Biochemist: How does a nanobody grip a surface where acidic side chains lie right beside exposed phenylalanines and leucine? Covering the greasy patches could mean stripping water from charges that then need new partners. The target is a DUF7683 domain-containing protein from Pseudomonas.

Target sequence: MRYFLEAFDAETEFLVFEVEVPASFEKELTEIMGWNEEQFGFEGYDLNEQKLSLIERLIGKRLADPRYTFQLTCNL

Starting nanobody: QVQLVESGGGLVQAGGSLRLSCAASERSFSRYAIGWFRQAPGKEREFVAAITRLGKRTDYADSVKGRFTISRDNNKNTISLQMNSLKPEDTAVYYCAAVLRGTGDLAKDEYDHWGQGTQVTVSS

Modelled complex:
Amino acid sequence: MRYFLEAFDAETEFLVFEVEVPASFEKELTEIMGWNEEQFGFEGYDLNEQKLSLIERLIGKRLADPRYTFQLTCNL
Amino acid sequence: QVQLVESGGGLVQAGGSLRLSCAASERSFSRYAIGWFRQAPGKEREFVAAITRLGKRTDYADSVKGRFTISRDNNKNTISLQMNSLKPEDTAVYYCAAVLRGTGDLAKDEYDHWGQGTQVTVSS
């Protein structure tokens, strides 16, 4: 399973860029997202400010920007 | 792979209404902008309407403005096309389609995933 932070332009709402979250953080992602079941590999979850901040701290990157909205996506 | 399924087509009298729906086999398709296209026999597929992933922007072909309304409910994972004041020239197979990496021009974007289509027939 590959996980991505996907950034969508807040105005056009199209995907602009993505950052991979290393799969070694899968347990932390599960806790942050509150998942109770395995992911299938086609999911996209909208992130609020709190969840985005937690994932940013996890991967050591600052991505928050009012130009974007974010999803955490699951990809096979 | 996202798989799209259209529903709600049928036969209707001119001046009548239909509501088309687009659903995905996946749990959520809020990653995608969604468009409706139509193709009449012997004609090229044409753009009808589109909506961005959260619904902030919509676009319509001039021929359907004021008569058709696209909407989405991401909590129910559904996209709808309400078609009012239908005309015989609206007769076509209607397709929903999805795009992730668009150019911001919904009508001209290249859509990556397509449904099988649903027939709409408007009798005079």

Structural biologist: Every structure and binding outcome here is predicted rather than measured. At the start, the binder's R27, R31, R53 and K56 pair with the target's E37, E6, D46 and E11, respectively. CDR2 gathers around target E13, while CDR3 leucines cover target F14 and L15. Each design is compared with the parent sequence, meaning the best so far.

Biochemist: Would T52->I, R57->K and D109->T leave the nanobody binding any differently?

Structural biologist: Yes, far more weakly, by prediction. In CDR2, T52 hydrogen-bonds to target E13, whereas R57 and CDR3's D109 only graze the target. Isoleucine lacks the hydroxyl for that bond, a plausible cause, but no reliable pose emerges to confirm it.

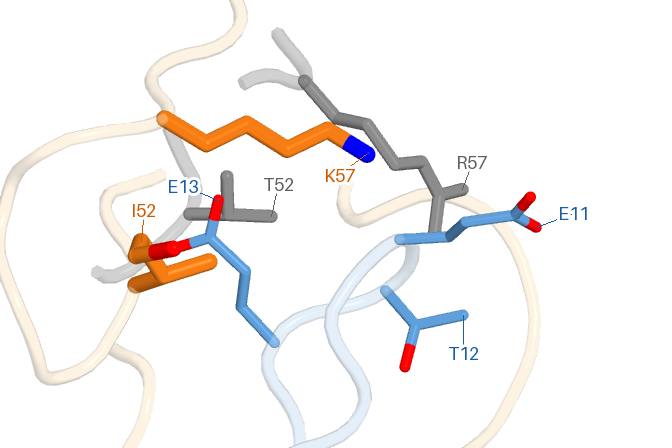
T52->I and R57->K near target E11, T12 and E13, with old side chains gray, new ones orange and target residues blue. In every panel, a dashed line is a polar contact in that particular model; some don't hold up in repeat predictions, and the text doesn't count them.

Biochemist: Does T52->S weaken or strengthen binding?

Structural biologist: It strengthens predicted binding and enters the parent sequence. Serine keeps the hydrogen bond and packing with target E13 while shedding a methyl group, perhaps easing the fit. Elsewhere, binder R57 settles against target T12, while binder E26 loses its packing on target F42, and R27 lets go of target E37 and F40.

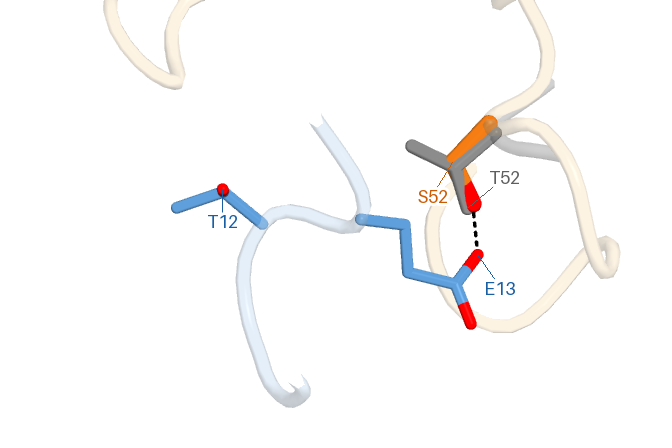
T52->S beside target T12 and E13.

Biochemist: Are S30->G, R101->G and G104->Y likely to harm binding?

Structural biologist: Yes, the predicted harm is large, with no dependable pose. The glycines remove side chains that were in use: S30 in CDR1 bonds to target Q71, and R101 in CDR3 lies on target L15 and bonds to the V16 backbone. Tyrosine at 104 might also crowd target T12 and F14.

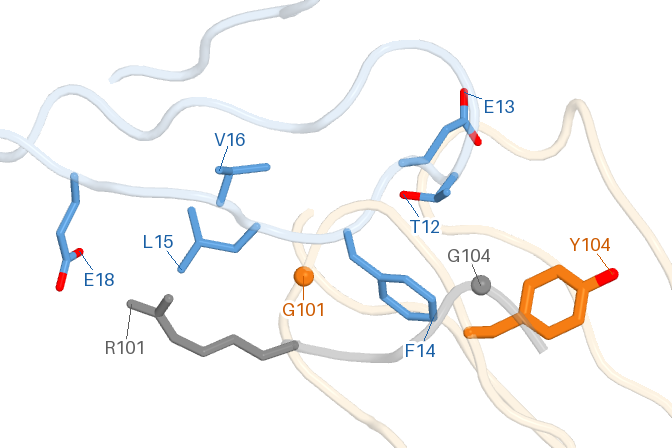
R101->G and G104->Y, laid onto the parent's pose, near target T12, F14, L15 and V16.

Biochemist: Do E26->G, R101->Y and D109->T help or hurt?

Structural biologist: They help in the prediction, and all are carried forward. Y101 gives up the bond to the target's V16 backbone but still covers L15. T109 rests on target F14, which aspartate hardly reached, and position 26 still only skims target F42. Uncharged side chains may suit these greasy neighbours better, though no single substitution can take the credit.

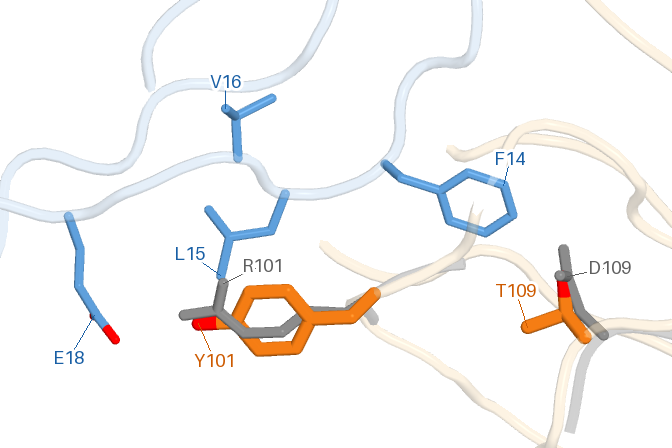
R101->Y and D109->T near target F14, L15 and V16.

Biochemist: Would G26->E, G104->E and T109->L change binding?

Structural biologist: Yes, it is predicted to be much weaker, and the nanobody cannot be placed with confidence. Position 26 merely regains its original residue. Glutamate at 104 could bring an unpaired charge near target T12 and F14, and leucine adds bulk where T109 meets F14, but these are guesses.

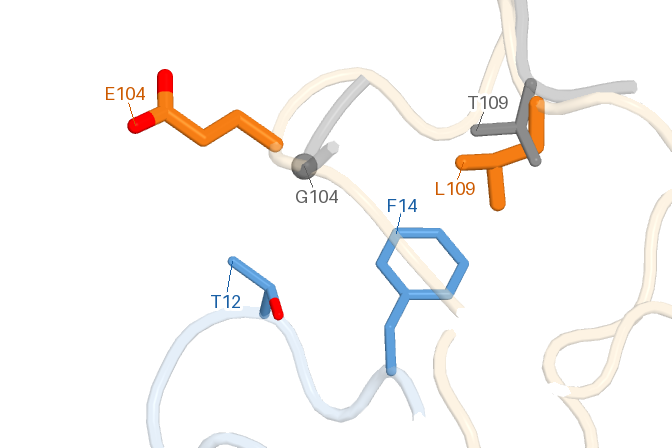
G104->E and T109->L, laid onto the parent's pose, near target T12 and F14.

Biochemist: Does R57->K alone weaken or strengthen binding?

Structural biologist: Neither; predicted binding is steady, and the parent sequence keeps R57. Lysine preserves the charge and the contact with target T12, and also leans on E11. That tolerance casts more suspicion on I52 in the earlier design containing K57.

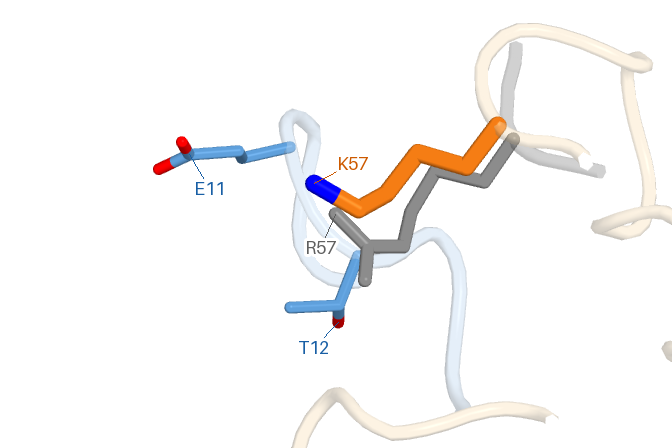
R57->K beside target E11 and T12.

Biochemist: Are G26->F, Y101->H and G102->R likely to be harmful?

Structural biologist: Yes, very harmful, as modelled. H101 moves from target L15 to F14, R102 only brushes L15, and F26 finds no stable partner. The pose shifts too: binder R27 leaves target F42 and N75 for E37 and E38, and binder S28 loses its backbone bond to F42. The added bulk seems to displace contacts without replacing their value.

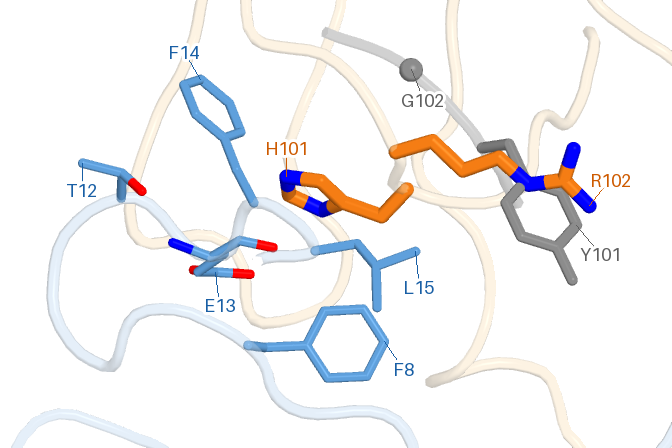
Y101->H and G102->R near target F14 and L15, with the old binder laid onto the new pose.

Biochemist: Do R27->I, R53->E and L106->M help or hurt?

Structural biologist: They hurt badly in the prediction, leaving no trustworthy pose. Binder R53 lies on target F8, pairs with D46 and hydrogen-bonds to T69, so glutamate would probably face repulsion. Isoleucine also cannot make R27's bonds to target N75 and the G41 and F42 backbone. The effect of methionine, where L106 meets target F14, is unresolved.

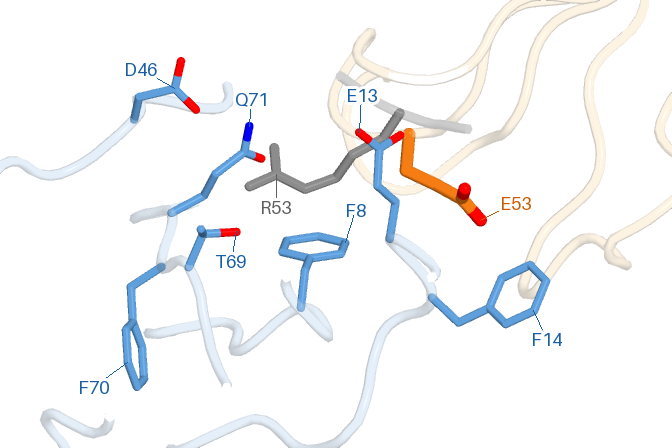
R53->E near target F8, D46 and T69.

Biochemist: Would R53->Y, L54->Q and R57->E make any difference to binding?

Structural biologist: Yes, computed binding is far weaker, with no settled arrangement. Tyrosine might cover target F8 but cannot replace the salt bridge to D46. Glutamine alters the side chain lying against target E13, and glutamate at 57 adds negative charge beside the acidic loop around target T12. CDR2 probably loses its charge match.

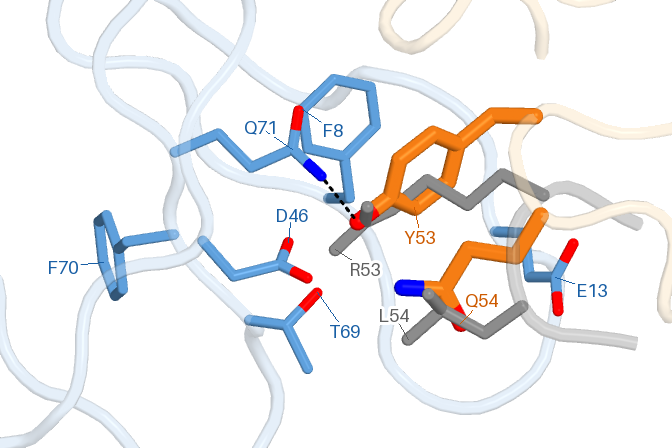
R53->Y and L54->Q near target F8, E13 and D46.

Biochemist: Do L54->K, Y101->H and T109->L weaken or strengthen binding?

Structural biologist: They greatly weaken predicted binding, and the contacts do not explain why. K54 keeps its hold on target E13 and adds a salt bridge to D46. H101 stays on target L15 and bonds to its backbone, and L109 still meets target F14, although binder A33 loses that ring. A new salt bridge is no guarantee of improvement.

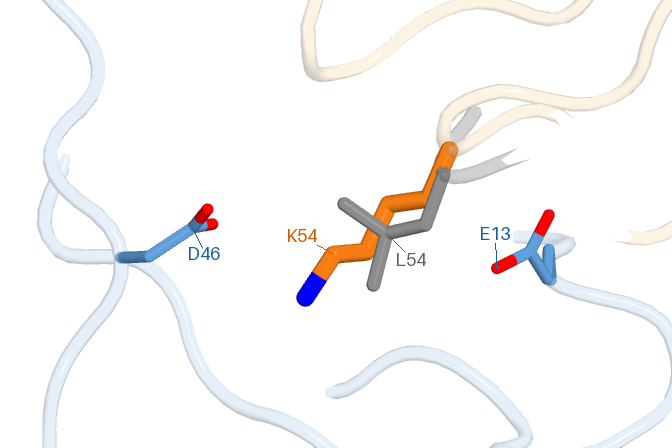
L54->K with target E13 and D46.

Biochemist: Are S28->T, S30->F and G55->R likely to do harm?

Structural biologist: Yes, a large loss is predicted. T28 touches target F42 without serine's backbone bond, F30 lies against target D46 and Q71 instead of hydrogen-bonding to Q71, and R55 loses glycine's backbone bond to target E13. Covering polar groups while taking away their partners is probably a poor trade.

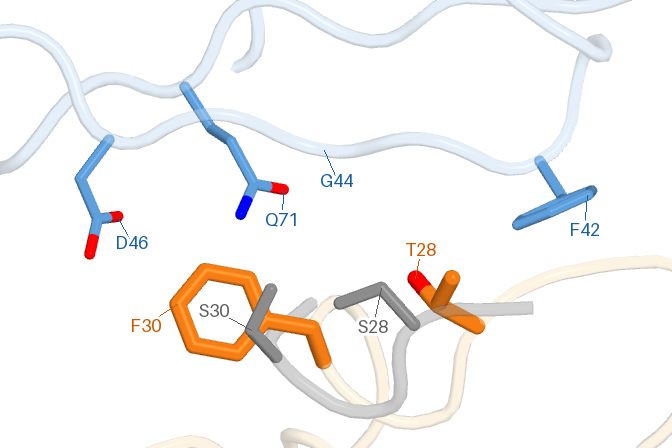
S30->F and S28->T near target F42, D46 and Q71.

Biochemist: Do R31->D, S52->H and Y101->K help or hurt?

Structural biologist: They are predicted to hurt severely, and no convincing complex forms. R31 in CDR1 pairs with target E6 and rests on F8, so aspartate would set acid against acid. Histidine may be too large for serine's place beside target E13, and lysine returns a charge to the spot over target L15.

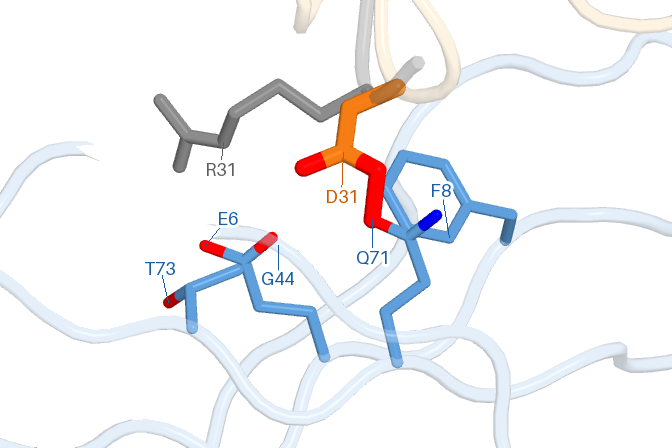
R31->D near target E6 and F8.

Biochemist: Would S28->D, K56->R and V99->A leave it binding any differently?

Structural biologist: Yes, more strongly, by prediction, and this becomes the parent sequence. D28 keeps the backbone bond to target F42 and adds packing against E43 and G44. R56 stays against target E13 but loses lysine's bonds to A10, E11 and E13, and binder G55 loses its E13 bond too. Position 99 remains at the fringe of target F14. The CDR1 gain may outweigh those losses, but the contacts cannot settle it.

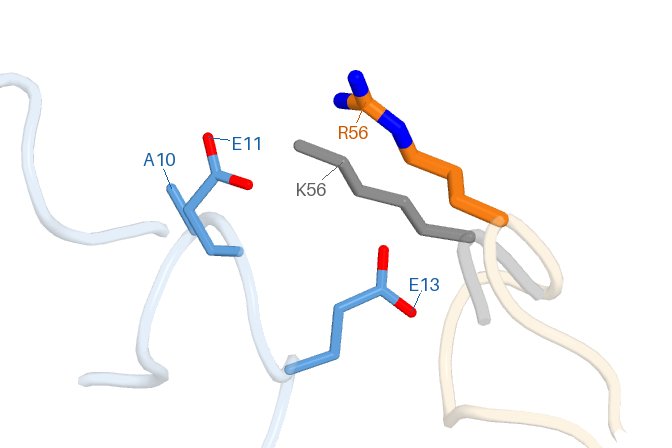
K56->R near target A10, E11 and E13.

Biochemist: Do D28->Y, R53->H and G55->L weaken or strengthen binding?

Structural biologist: They sharply weaken modelled binding. H53 keeps target F8 and reaches the E13 backbone, but loses D46 and T69. Y28 abandons the target's F42 to G44 stretch for Y45, while L55 hardly engages. The pose shifts, and binder S30 and R31 lose target Q71 and E6, suggesting that CDR1 and CDR2 depend on each other's placement.

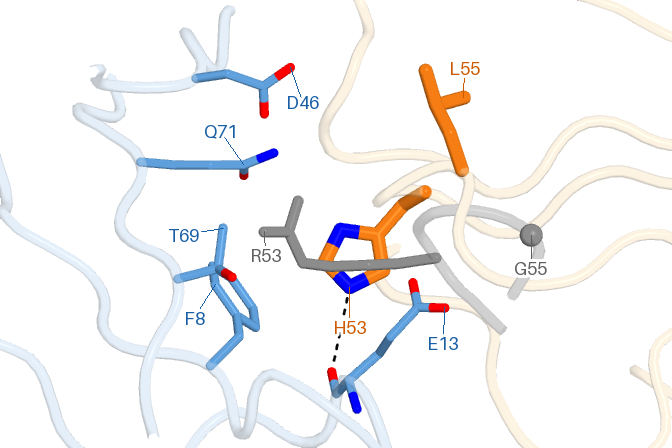
R53->H and G55->L near target F8, E13, D46 and T69.

Biochemist: Are D28->S, R56->K and A99->G likely to be harmful?

Structural biologist: Yes, the expected loss is large, even though K56 recovers its bonds to target A10, E11 and E13. S28 now only grazes target F42 and G44, and G99 has no lasting contact. Since the other substitutions are reversions, glycine may add a cost of its own, perhaps by loosening the base of CDR3.

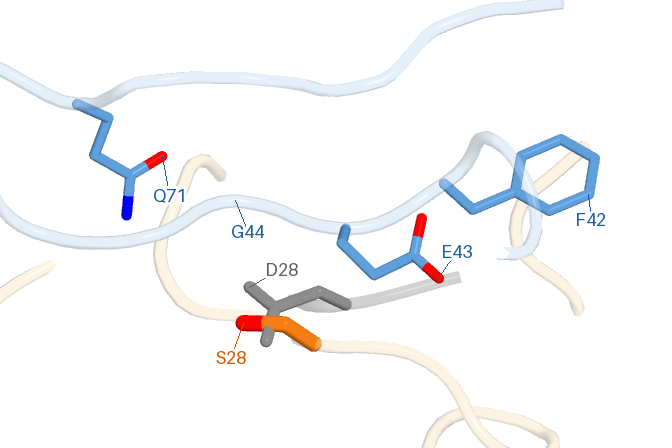
D28->S near target F42, E43 and G44.

Biochemist: Does Y101->Q help or hurt?

Structural biologist: Neither, in the prediction, so Y101 stays. Glutamine only skims target F14 and L15, which suggests that tyrosine's packing on L15 is dispensable here.

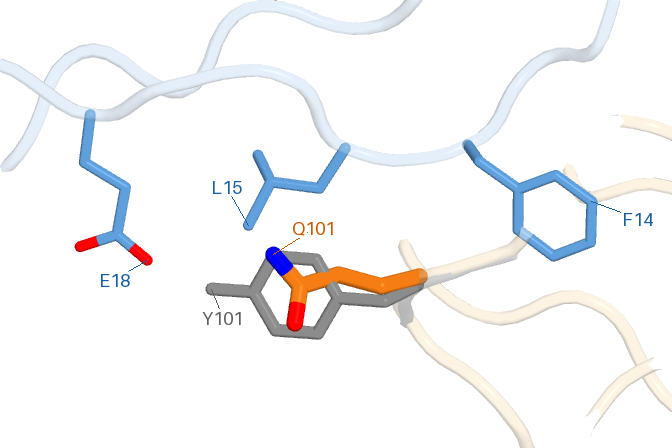
Y101->Q near target F14, L15 and E18.

Biochemist: Would S52->N, L100->T and G104->E alter binding?

Structural biologist: Yes, it is computed to be far weaker, although N52 still bonds to target E13 and T100 retains its packing and backbone bond with target L15. E104 scarcely reaches target T12, and binder R56 and R57 lose their packing on E13 and T12. Threonine may cover L15 less well than leucine does, but the contacts single out no cause.

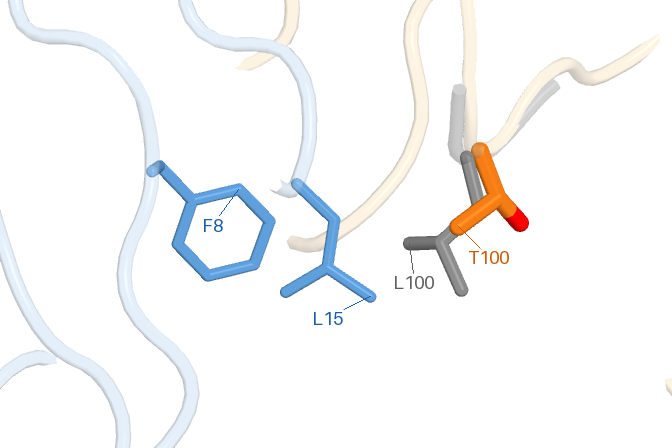
L100->T near target F8 and L15.

Biochemist: Do R53->L, G55->Q and Y101->H weaken or strengthen binding?

Structural biologist: They weaken it greatly in the prediction, and the placement becomes uncertain. Leucine cannot supply R53's polar bonds to target D46 and T69. Glutamine adds bulk near target E13, and histidine changes the ring over target L15, so the blame may be shared.

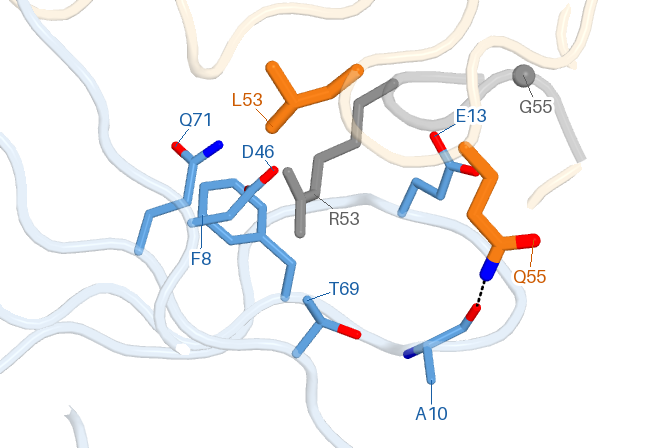
R53->L and G55->Q near target F8, E13, D46 and T69.

Biochemist: Which design comes out best overall?

Structural biologist: The one carrying E26->G, S28->D, T52->S, K56->R, V99->A, R101->Y and D109->T. It is predicted to bind far better than the start, with a confidently modelled interface.

Final sequence: QVQLVESGGGLVQAGGSLRLSCAASGRDFSRYAIGWFRQAPGKEREFVAAISRLGRRTDYADSVKGRFTISRDNNKNTISLQMNSLKPEDTAVYYCAAALYGTGDLAKTEYDHWGQGTQVTVSS

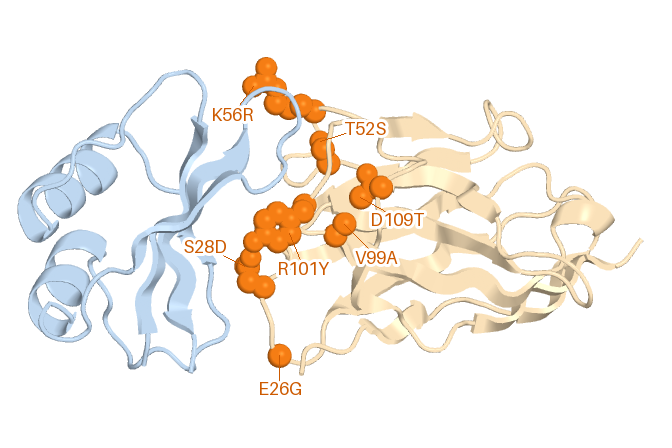
The final complex, with the target pale blue, the binder pale orange and side chains that differ from the start as orange spheres.

Biochemist: So what does this target want from a binder?

Structural biologist: The predictions favor arginines that combine polar bonds with packing on aromatic rings. Binder R31 pairs with target E6 and E18, and R53 with target D46, both lying on target F8, while binder R27 covers target F42 and bonds to G41 and N75. Small hydroxyl side chains suit binder positions 30 and 52, facing target Q71 and E13, with serine at 52 the only gain isolated to one substitution. Binder D28 and L100 make backbone bonds to target F42 and L15, and the binder's uncharged A33, L106 and T109 surround target F14. There is room for lysine at binder position 57 or glutamine at 101.

The predictions disfavor replacing binder R53, putting acids at 31 or 57, adding bulk at 30, 52, 55 or 104, and using glycine at 99 or histidine at 101. Those warnings all come from combined substitutions, so each is an inference. Overall, the favored binder gives the target's acids well-placed partners and covers its greasy patches without crowding the loops.